# Exploring a minibinder interface on a DUF2218 protein

The target was a DUF2218 domain-containing protein from Corynebacterium: MTSSTARVSTQRPARYAKQLAEHFGRKITASWDGETGRGTLLFDAPDRPLRGEVSLVAGEGVLLMHAECESEEQQELLERVVGLHLVRFGQRDELVVRWRRTGGAEGSTWTVADLD

The starting design was a 90-residue minibinder: MARRRGEESYADEYLEEVRNAKSAEEVVRLAEFVGNLEDAVELLADSRFSVDELRAAIKALVERIGPLLSSFAEYGDEVLEQVEKARAAR

Folding the sequences together gives this model.
Amino acid sequence: MTSSTARVSTQRPARYAKQLAEHFGRKITASWDGETGRGTLLFDAPDRPLRGEVSLVAGEGVLLMHAECESEEQQELLERVVGLHLVRFGQRDELVVRWRRTGGAEGSTWTVADLD
Amino acid sequence: MARRRGEESYADEYLEEVRNAKSAEEVVRLAEFVGNLEDAVELLADSRFSVDELRAAIKALVERIGPLLSSFAEYGDEVLEQVEKARAAR
């Protein structure tokens, strides 16, 4: 089991969390609860290679994301898929997604420069 | 009925850029920023490019960024059918 966390600075954390859940919810089990500011993305699509779970929490000025996978390879893929989607959705806000691995190791970082 | 009550449409953020876009490729790229079928149809239907131009641009985008990262890999044909219907209903 591997895990990583990202703290994404934004004035619209609930908006982006909801957008992620709506987007991925077409193929996976996803939810967003605006009253509690919490959501989940469960990457469980039978026809896709990605397996993992992301917890979403909208805080004051920040979107908190925690990702858990069964392997390092899955963790790298999940960080990229979720990170690039969030950066694309928040392109106007120039969102930066910097993942930190559990244990303090550096994960991947995604910015608008990684789009296109 | 109103679209989701009290919520901003994702497409609304990009309408001005779509109207000013100089290519179908730019419009399709902007439509990826919304991440769902309904908002993508709204942006593409509002654009000044033909369905054939949009289709070619969608194909190029999916080839460039891949089916894992592009929403149009899943619903590209459906979105264009709805664009045709939306434009014809005007």

The site was mostly helical and rich in positive charge. One stretch of the target presented Arg15, Lys18, Gln19, Glu22, His23, Arg26 and Lys27. Another placed the hydrophobic Val81 and Leu84 alongside Arg80, Arg88, Gln91 and Arg92, while loops supplied Arg12, Arg48 and the terminal Asp116.

Each step mutated the template, meaning the best design so far, and mutations were carried forward only where a new template is named. All structures and binding effects here were computed, not measured, and may be mistaken.

## The first two helices and the Arg26 patch

Step 1 made Glu8Asp/Arg29Glu. The binder's Glu8, in the opening loop, had no lasting contact, and Arg29 in helix 2 only grazed the target's Asp116. The predicted loss was large, and the binder could no longer be placed reliably. Putting an acid near Asp116 may have caused repulsion, though the mutations were not separated.

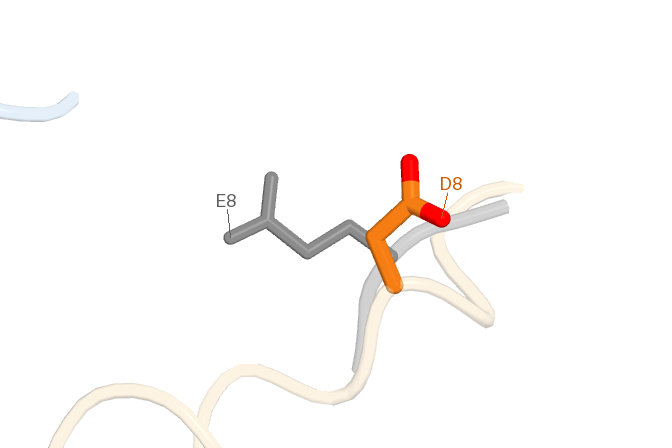
Glu8Asp, with the old binder overlaid on the new pose, the old side chain gray and the new one orange; target residues, blue in close-ups, are too distant to appear. Each close-up shows one of several predicted models, with close polar atoms joined by dashes; some don't hold up in repeat predictions, and the text doesn't count them.

In step 2, Tyr10Arg/Phe33Ile replaced two aromatics. Tyr10, in binder helix 1, lay against the target's Arg15 and Gln19 and hydrogen-bonded to Glu22. Phe33, in helix 2, rested on the target's Arg88 and Gln91, with a backbone hydrogen bond to Gln19. By the model, this variant was far less likely to bind. No dependable pose emerged, and losing either ring could have been responsible.

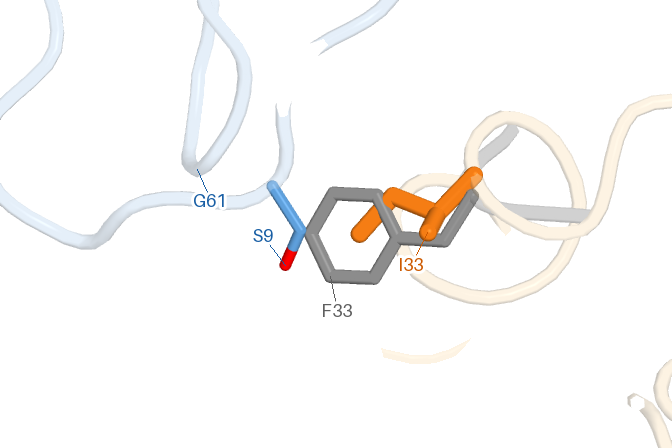
Phe33Ile with target Ser9 and Gly61, the old binder overlaid on the new pose.

Leu37Tyr/Tyr75Trp, step 3, enlarged two side chains near the target's Arg26, which Leu37 in helix 3 brushed and Tyr75 in helix 5 leaned on. Predicted binding was essentially unchanged, so the template stayed. Both new rings packed against Arg26, and binder Asn36 gained a hydrogen bond to target Glu22. Losses may have offset this: binder Glu74 gave up its salt bridge to Arg26, and Phe33 its backbone bond to target Gln19.

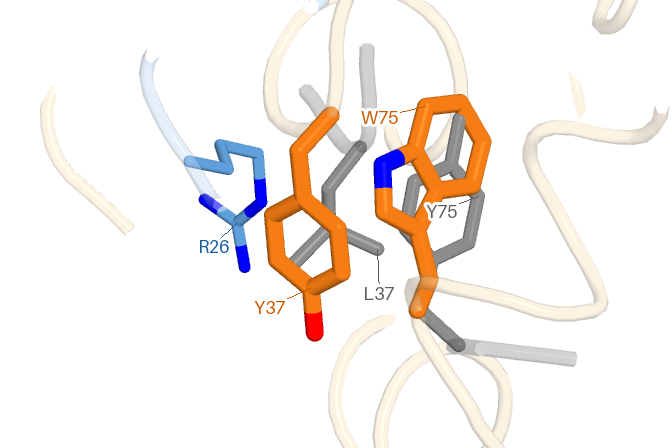
Leu37Tyr and Tyr75Trp around target Arg26.

Step 4 was Asn20Arg/Glu74Gly. Asn20 in helix 1 had no regular partner, while Glu74 in helix 5 lay along the target's Arg26 and Lys27 and formed a salt bridge with the former. The predicted effect was negative. Neither new residue engaged the target, although binder Leu37 settled against Arg26. Removing an acid from this basic patch seemed the likelier cause.

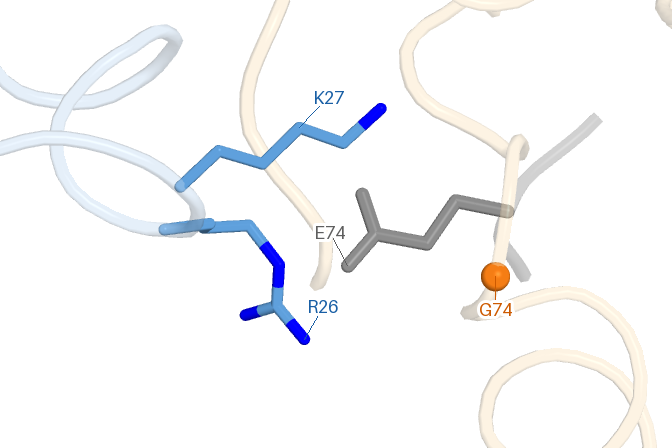
Glu74Gly beside target Arg26 and Lys27.

Glu7Tyr/Tyr10Trp followed in step 5. Loop residue Glu7 held no steady contact, and Tyr10 sat among the target's Arg15, Gln19 and Glu22. Predicted binding was reduced, and the pose became uncertain. Tryptophan is bulkier than tyrosine and lacks its hydroxyl, which may have mattered, but Glu7Tyr could have contributed.

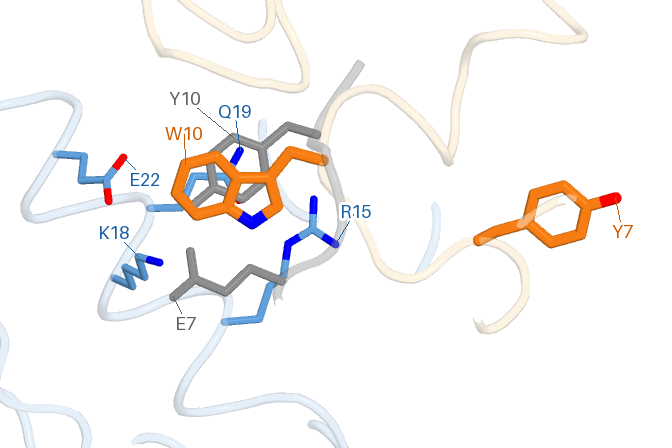
Glu7Tyr and Tyr10Trp with target Arg15, Lys18, Gln19 and Glu22.

Step 6 made Tyr10Thr alone, replacing the ring that spanned target Arg15, Gln19 and Glu22. The result was a large predicted loss, with no convincing placement of the binder. Threonine also has a hydroxyl, but probably lacked the reach to deliver it to Glu22 and the flat surface to cover the other two residues.

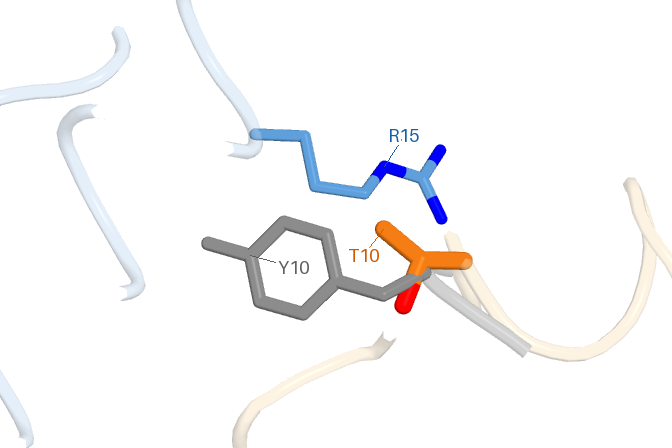
Tyr10Thr with target Arg15, the old binder superimposed on the new pose.

## Around the target's Arg88 and Gln91

Step 7 introduced Phe33Arg/Leu68Glu. Phe33 rested on target Arg88 and Gln91, while Leu68, in the loop after helix 4, skimmed target Arg48, Leu77, Val81 and His85. Predicted binding improved, and this became the template.

Arg33 kept the backbone bond to Gln19 and the packing on Gln91, and added a hydrogen bond to Gln91. Glu68 lightly touched target Pro49 and His85, and binder Tyr75 slipped off Arg26. Arginine's long, hydrogen-donating side chain plausibly suited the glutamine, and an acid may have suited the basic surroundings, but neither mutation could be credited alone.

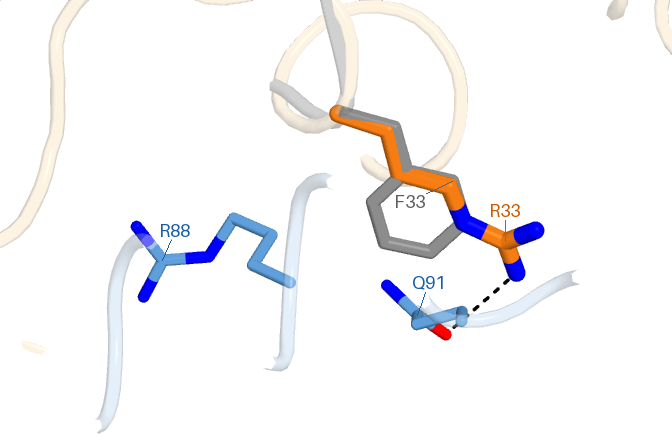
Phe33Arg beside target Arg88 and Gln91.

In step 8, Leu37Val/Ile65Leu altered Leu37, now without a steady contact, and Ile65 in helix 4, which grazed target Arg88 and Asp116. The predicted effect was positive, making this the new template. Val37 just reached target Arg26, Leu65 kept the same faint contacts, and binder Tyr75 returned to Arg26. A subtle repacking of the helices was possible, but the mutated residues' own contacts explained little.

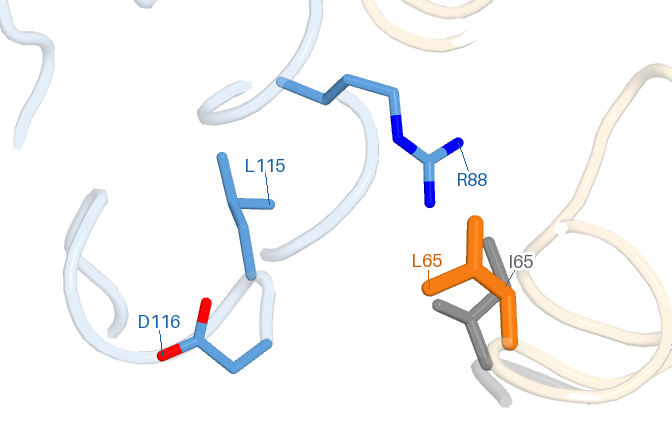
Ile65Leu with target Arg88, Leu115 and Asp116.

Arg33Lys/Leu69Glu was step 9. Arg33 bonded to target Gln19 and Gln91, and loop residue Leu69 packed against target Leu84 with a backbone hydrogen bond to Arg88. Predicted binding fell sharply. Lys33 preserved arginine's contacts, whereas Glu69 traded the Leu84 packing for a salt bridge to target Arg80. That suggested an ion pair was a poor substitute for hydrophobic contact here.

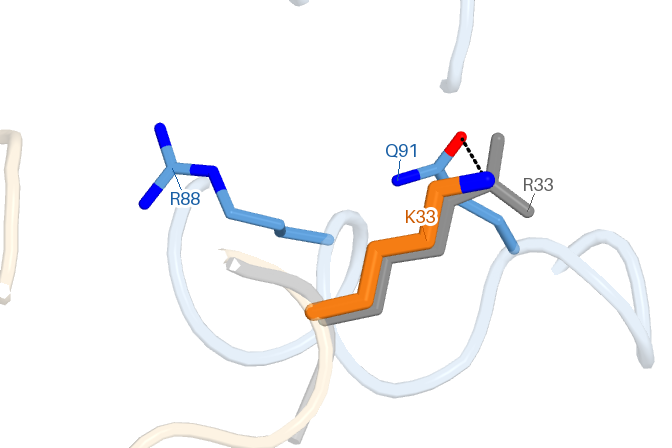
Arg33Lys beside target Arg88 and Gln91.

Step 10 combined Glu13Asp/Leu69Phe. Glu13 in helix 1 formed salt bridges with target Arg12 and Arg15 and met Arg92 through packing and a backbone bond; Leu69 lay on Leu84. The model rated this design much less likely to bind. Asp13 lost the Arg12 bridge and Arg92 packing, while Phe69 spread across target Arg80, Val81 and Leu84. The shorter acid may have lacked reach, or the ring may have fitted poorly despite touching more.

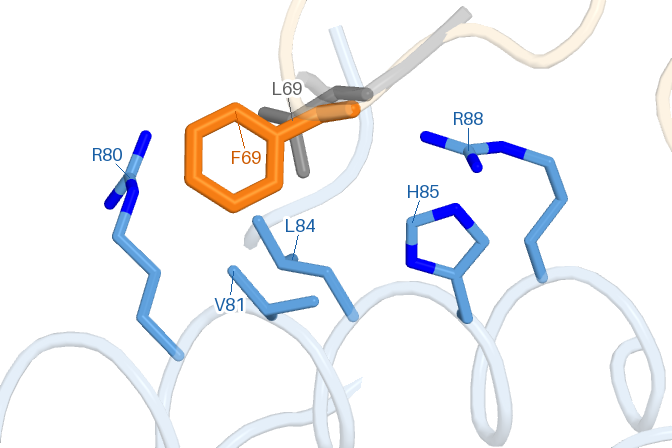
Leu69Phe among target Arg80, Val81, Leu84, His85 and Arg88.

## Helices 1 and 5 against the basic surface

Tyr10Lys/Glu13Arg, step 11, changed the ring beside target Gln19 and Glu22 and the acid paired with Arg12 and Arg15. The predicted effect was strongly negative, and the model found no trustworthy arrangement. Added positive charge facing arginines would probably be repelled, compounding the removal of tyrosine.

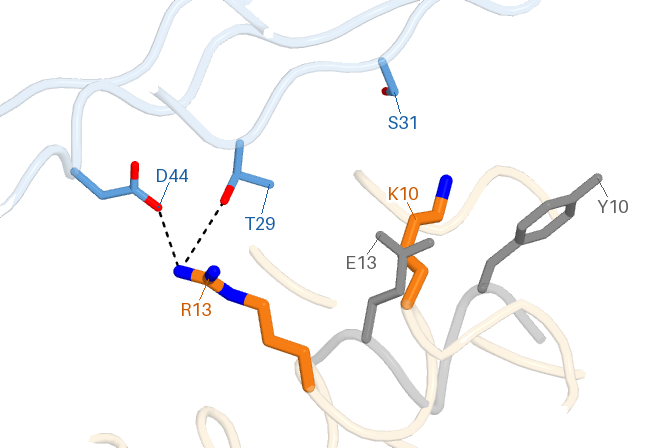
Tyr10Lys and Glu13Arg with target Thr29, Ser31 and Asp44, the old binder overlaid on the new pose.

Step 12 made Glu13Arg/Glu17Ala. Both helix 1 acids had paired with target arginines, Glu13 with Arg12 and Arg15, and Glu17 with Arg92. A large predicted loss followed, leaving the pose unresolved. Since Tyr10 was intact, these acids appeared to matter in their own right, at least as a pair.

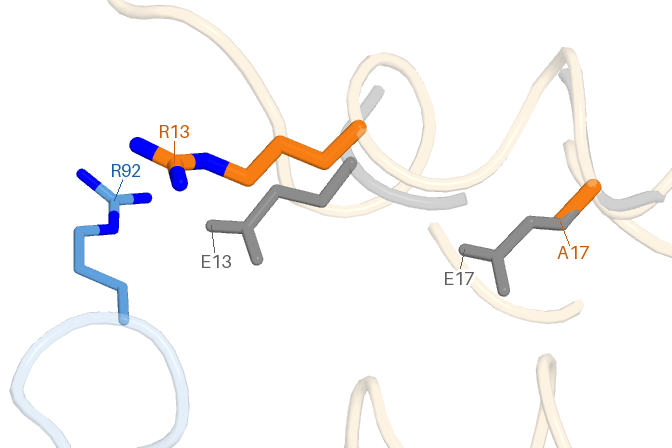
Glu13Arg and Glu17Ala with target Arg92, the old binder superimposed on the new pose.

In step 13, Glu74Gly came alone, removing the side chain that lay against target Arg26 and Lys27. Predicted binding was reduced. Gly74 made no lasting contact and nothing else shifted, supporting the reading of step 4. Glycine offered neither charge nor packing surface, and may also have loosened helix 5.

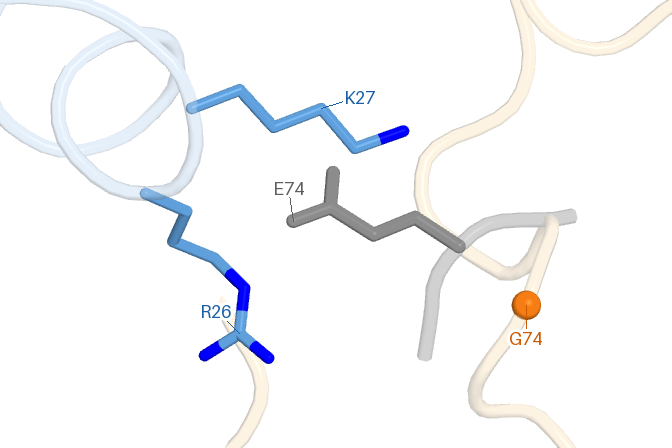
Glu74Gly with target Arg26 and Lys27.

## The binder's loops and their neighbors

Step 14 was Tyr10Leu/Leu69Asp. Tyr10 had covered target Arg15 and Gln19 and bonded to Glu22, while Leu69 had covered Leu84. Binding became far less likely, by the model. Leu10 kept the packing without the hydrogen bond, and Asp69 left Leu84 for a salt bridge to Arg80, as glutamate had. Either loss could have accounted for the outcome.

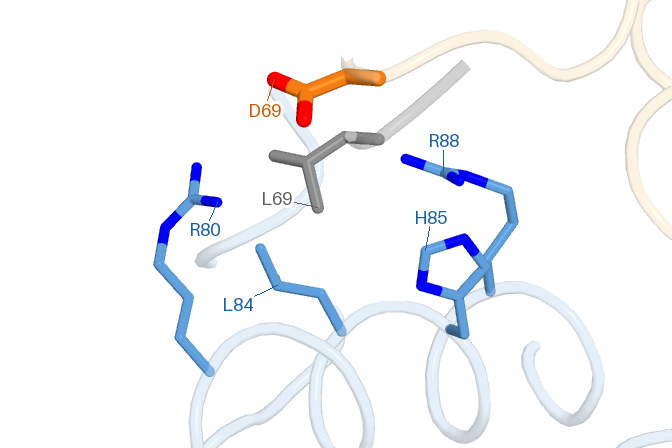
Leu69Asp among target Arg80, Leu84, His85 and Arg88.

Arg4Lys/Arg33Trp came in step 15. Arg4, in the opening loop, had no stable partner, and Arg33 hydrogen-bonded to target Gln91. The outcome was a predicted loss. Lys4 stayed unengaged, while Trp33 packed on Arg88 and Gln91 like the original phenylalanine. The missing bond to Gln91 was a plausible cause.

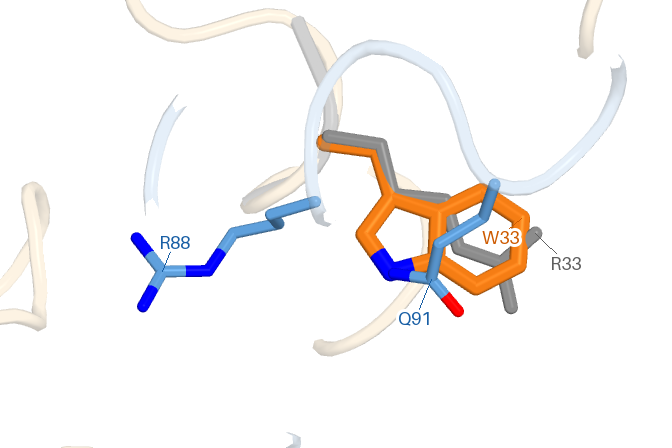
Arg33Trp beside target Arg88 and Gln91.

Step 16, Glu8Asp/Val37Asp, changed an unengaged loop residue and the valine at the edge of target Arg26. The predicted effect was negative. Asp8 paired with target Lys18 but also approached the like-charged Glu22. Asp37 still only brushed Arg26, which lost its packing with binder Glu74 and its salt bridge with binder Glu78. Another acid may have unsettled that cluster.

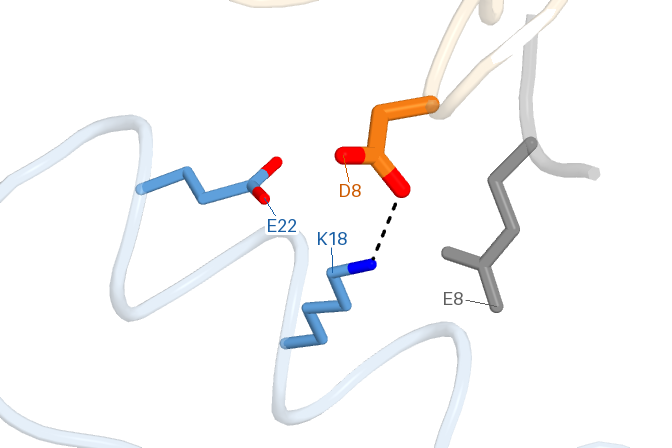
Glu8Asp with target Lys18 and Glu22.

## From helix 4 to helix 5

Step 17 made Leu61Arg, at a helix 4 position with no consistent target contact. The predicted gain was large, and the variant became the template.

Arg61 itself only grazed the target's Asp116, but binder Arg29 gained a hydrogen bond to that residue's backbone, and binder Arg64 packed against it. Farther away, binder Glu7 paired with target Lys18, while Glu32 lost its bridge to target Arg88 and Glu74 let go of Arg26. Extra positive charge may have helped hold the target's acidic tail, although so light a direct contact did not fully explain the size of the effect.

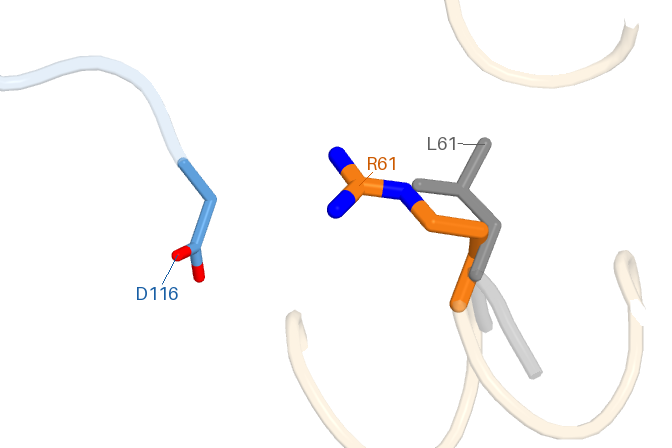
Leu61Arg near target Asp116.

Leu69Ile/Tyr75Gln was step 18. Leu69 now rested on target Val81 and Leu84, and Tyr75 on Arg26. Predicted binding was greatly reduced. Ile69 kept the hydrophobic contacts and added target Arg80, but Gln75 made no steady contact. Binder Glu74 also lost target Lys27, and binder Pro67 its backbone bond to Arg48. Removing the ring from Arg26 was a likely cost, though isoleucine's branching could also have distorted the loop.

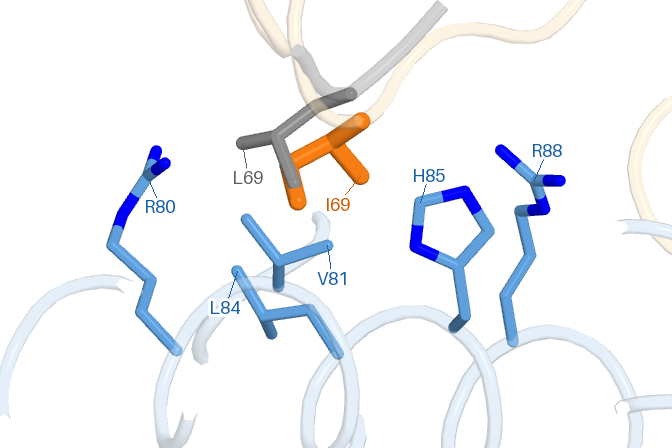
Leu69Ile among target Arg80, Val81, Leu84, His85 and Arg88.

## The whole interface

The best design came from step 17 and carried Phe33Arg/Leu37Val/Leu61Arg/Ile65Leu/Leu68Glu. By the model, it was far more likely to bind than the starting design.

Its sequence was: MARRRGEESYADEYLEEVRNAKSAEEVVRLAERVGNVEDAVELLADSRFSVDELRAAIKARVERLGPELSSFAEYGDEVLEQVEKARAAR

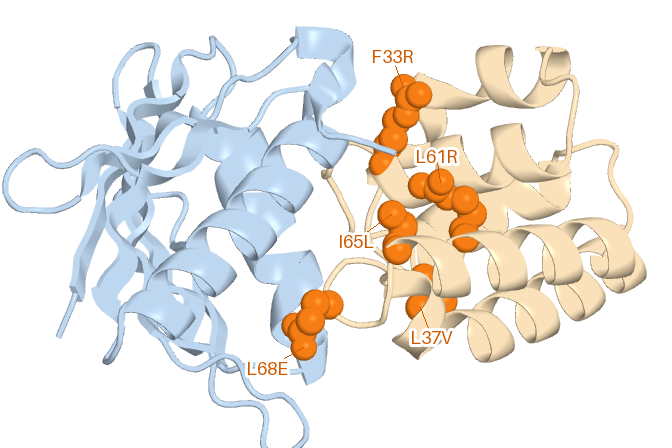
The final complex, with the target pale blue, the binder pale orange and side chains that differ from the start as orange spheres.

The predictions favored a binder that matched charge locally. Toward the target's basic face, that meant glutamates: Glu13 for Arg12 and Arg15, Glu17 for Arg92, and Glu74 and Glu78 for the Arg26 and Lys27 patch. Glu68 also paired with target Arg48 in the final model. Toward the acidic Asp116, the preference reversed, with binder Arg61 joining Arg29 and Arg64.

Between these charges, the model favored tyrosine at binder position 10, for both packing and a hydrogen bond, and arginine at 33, to bond with target Gln91. It also preferred leucine at 69 against Val81 and Leu84, and an aromatic ring at 75 against Arg26. Evidence for positions 33, 69 and 75 came only from paired mutations, as did that for Val37 and Leu65.

The predictions argued against replacing Tyr10, shortening or reversing the helix 1 acids, putting glycine at 74, or placing acids at 69. New contacts alone were a poor guide, since several variants gained a salt bridge and still became less likely to bind in the model.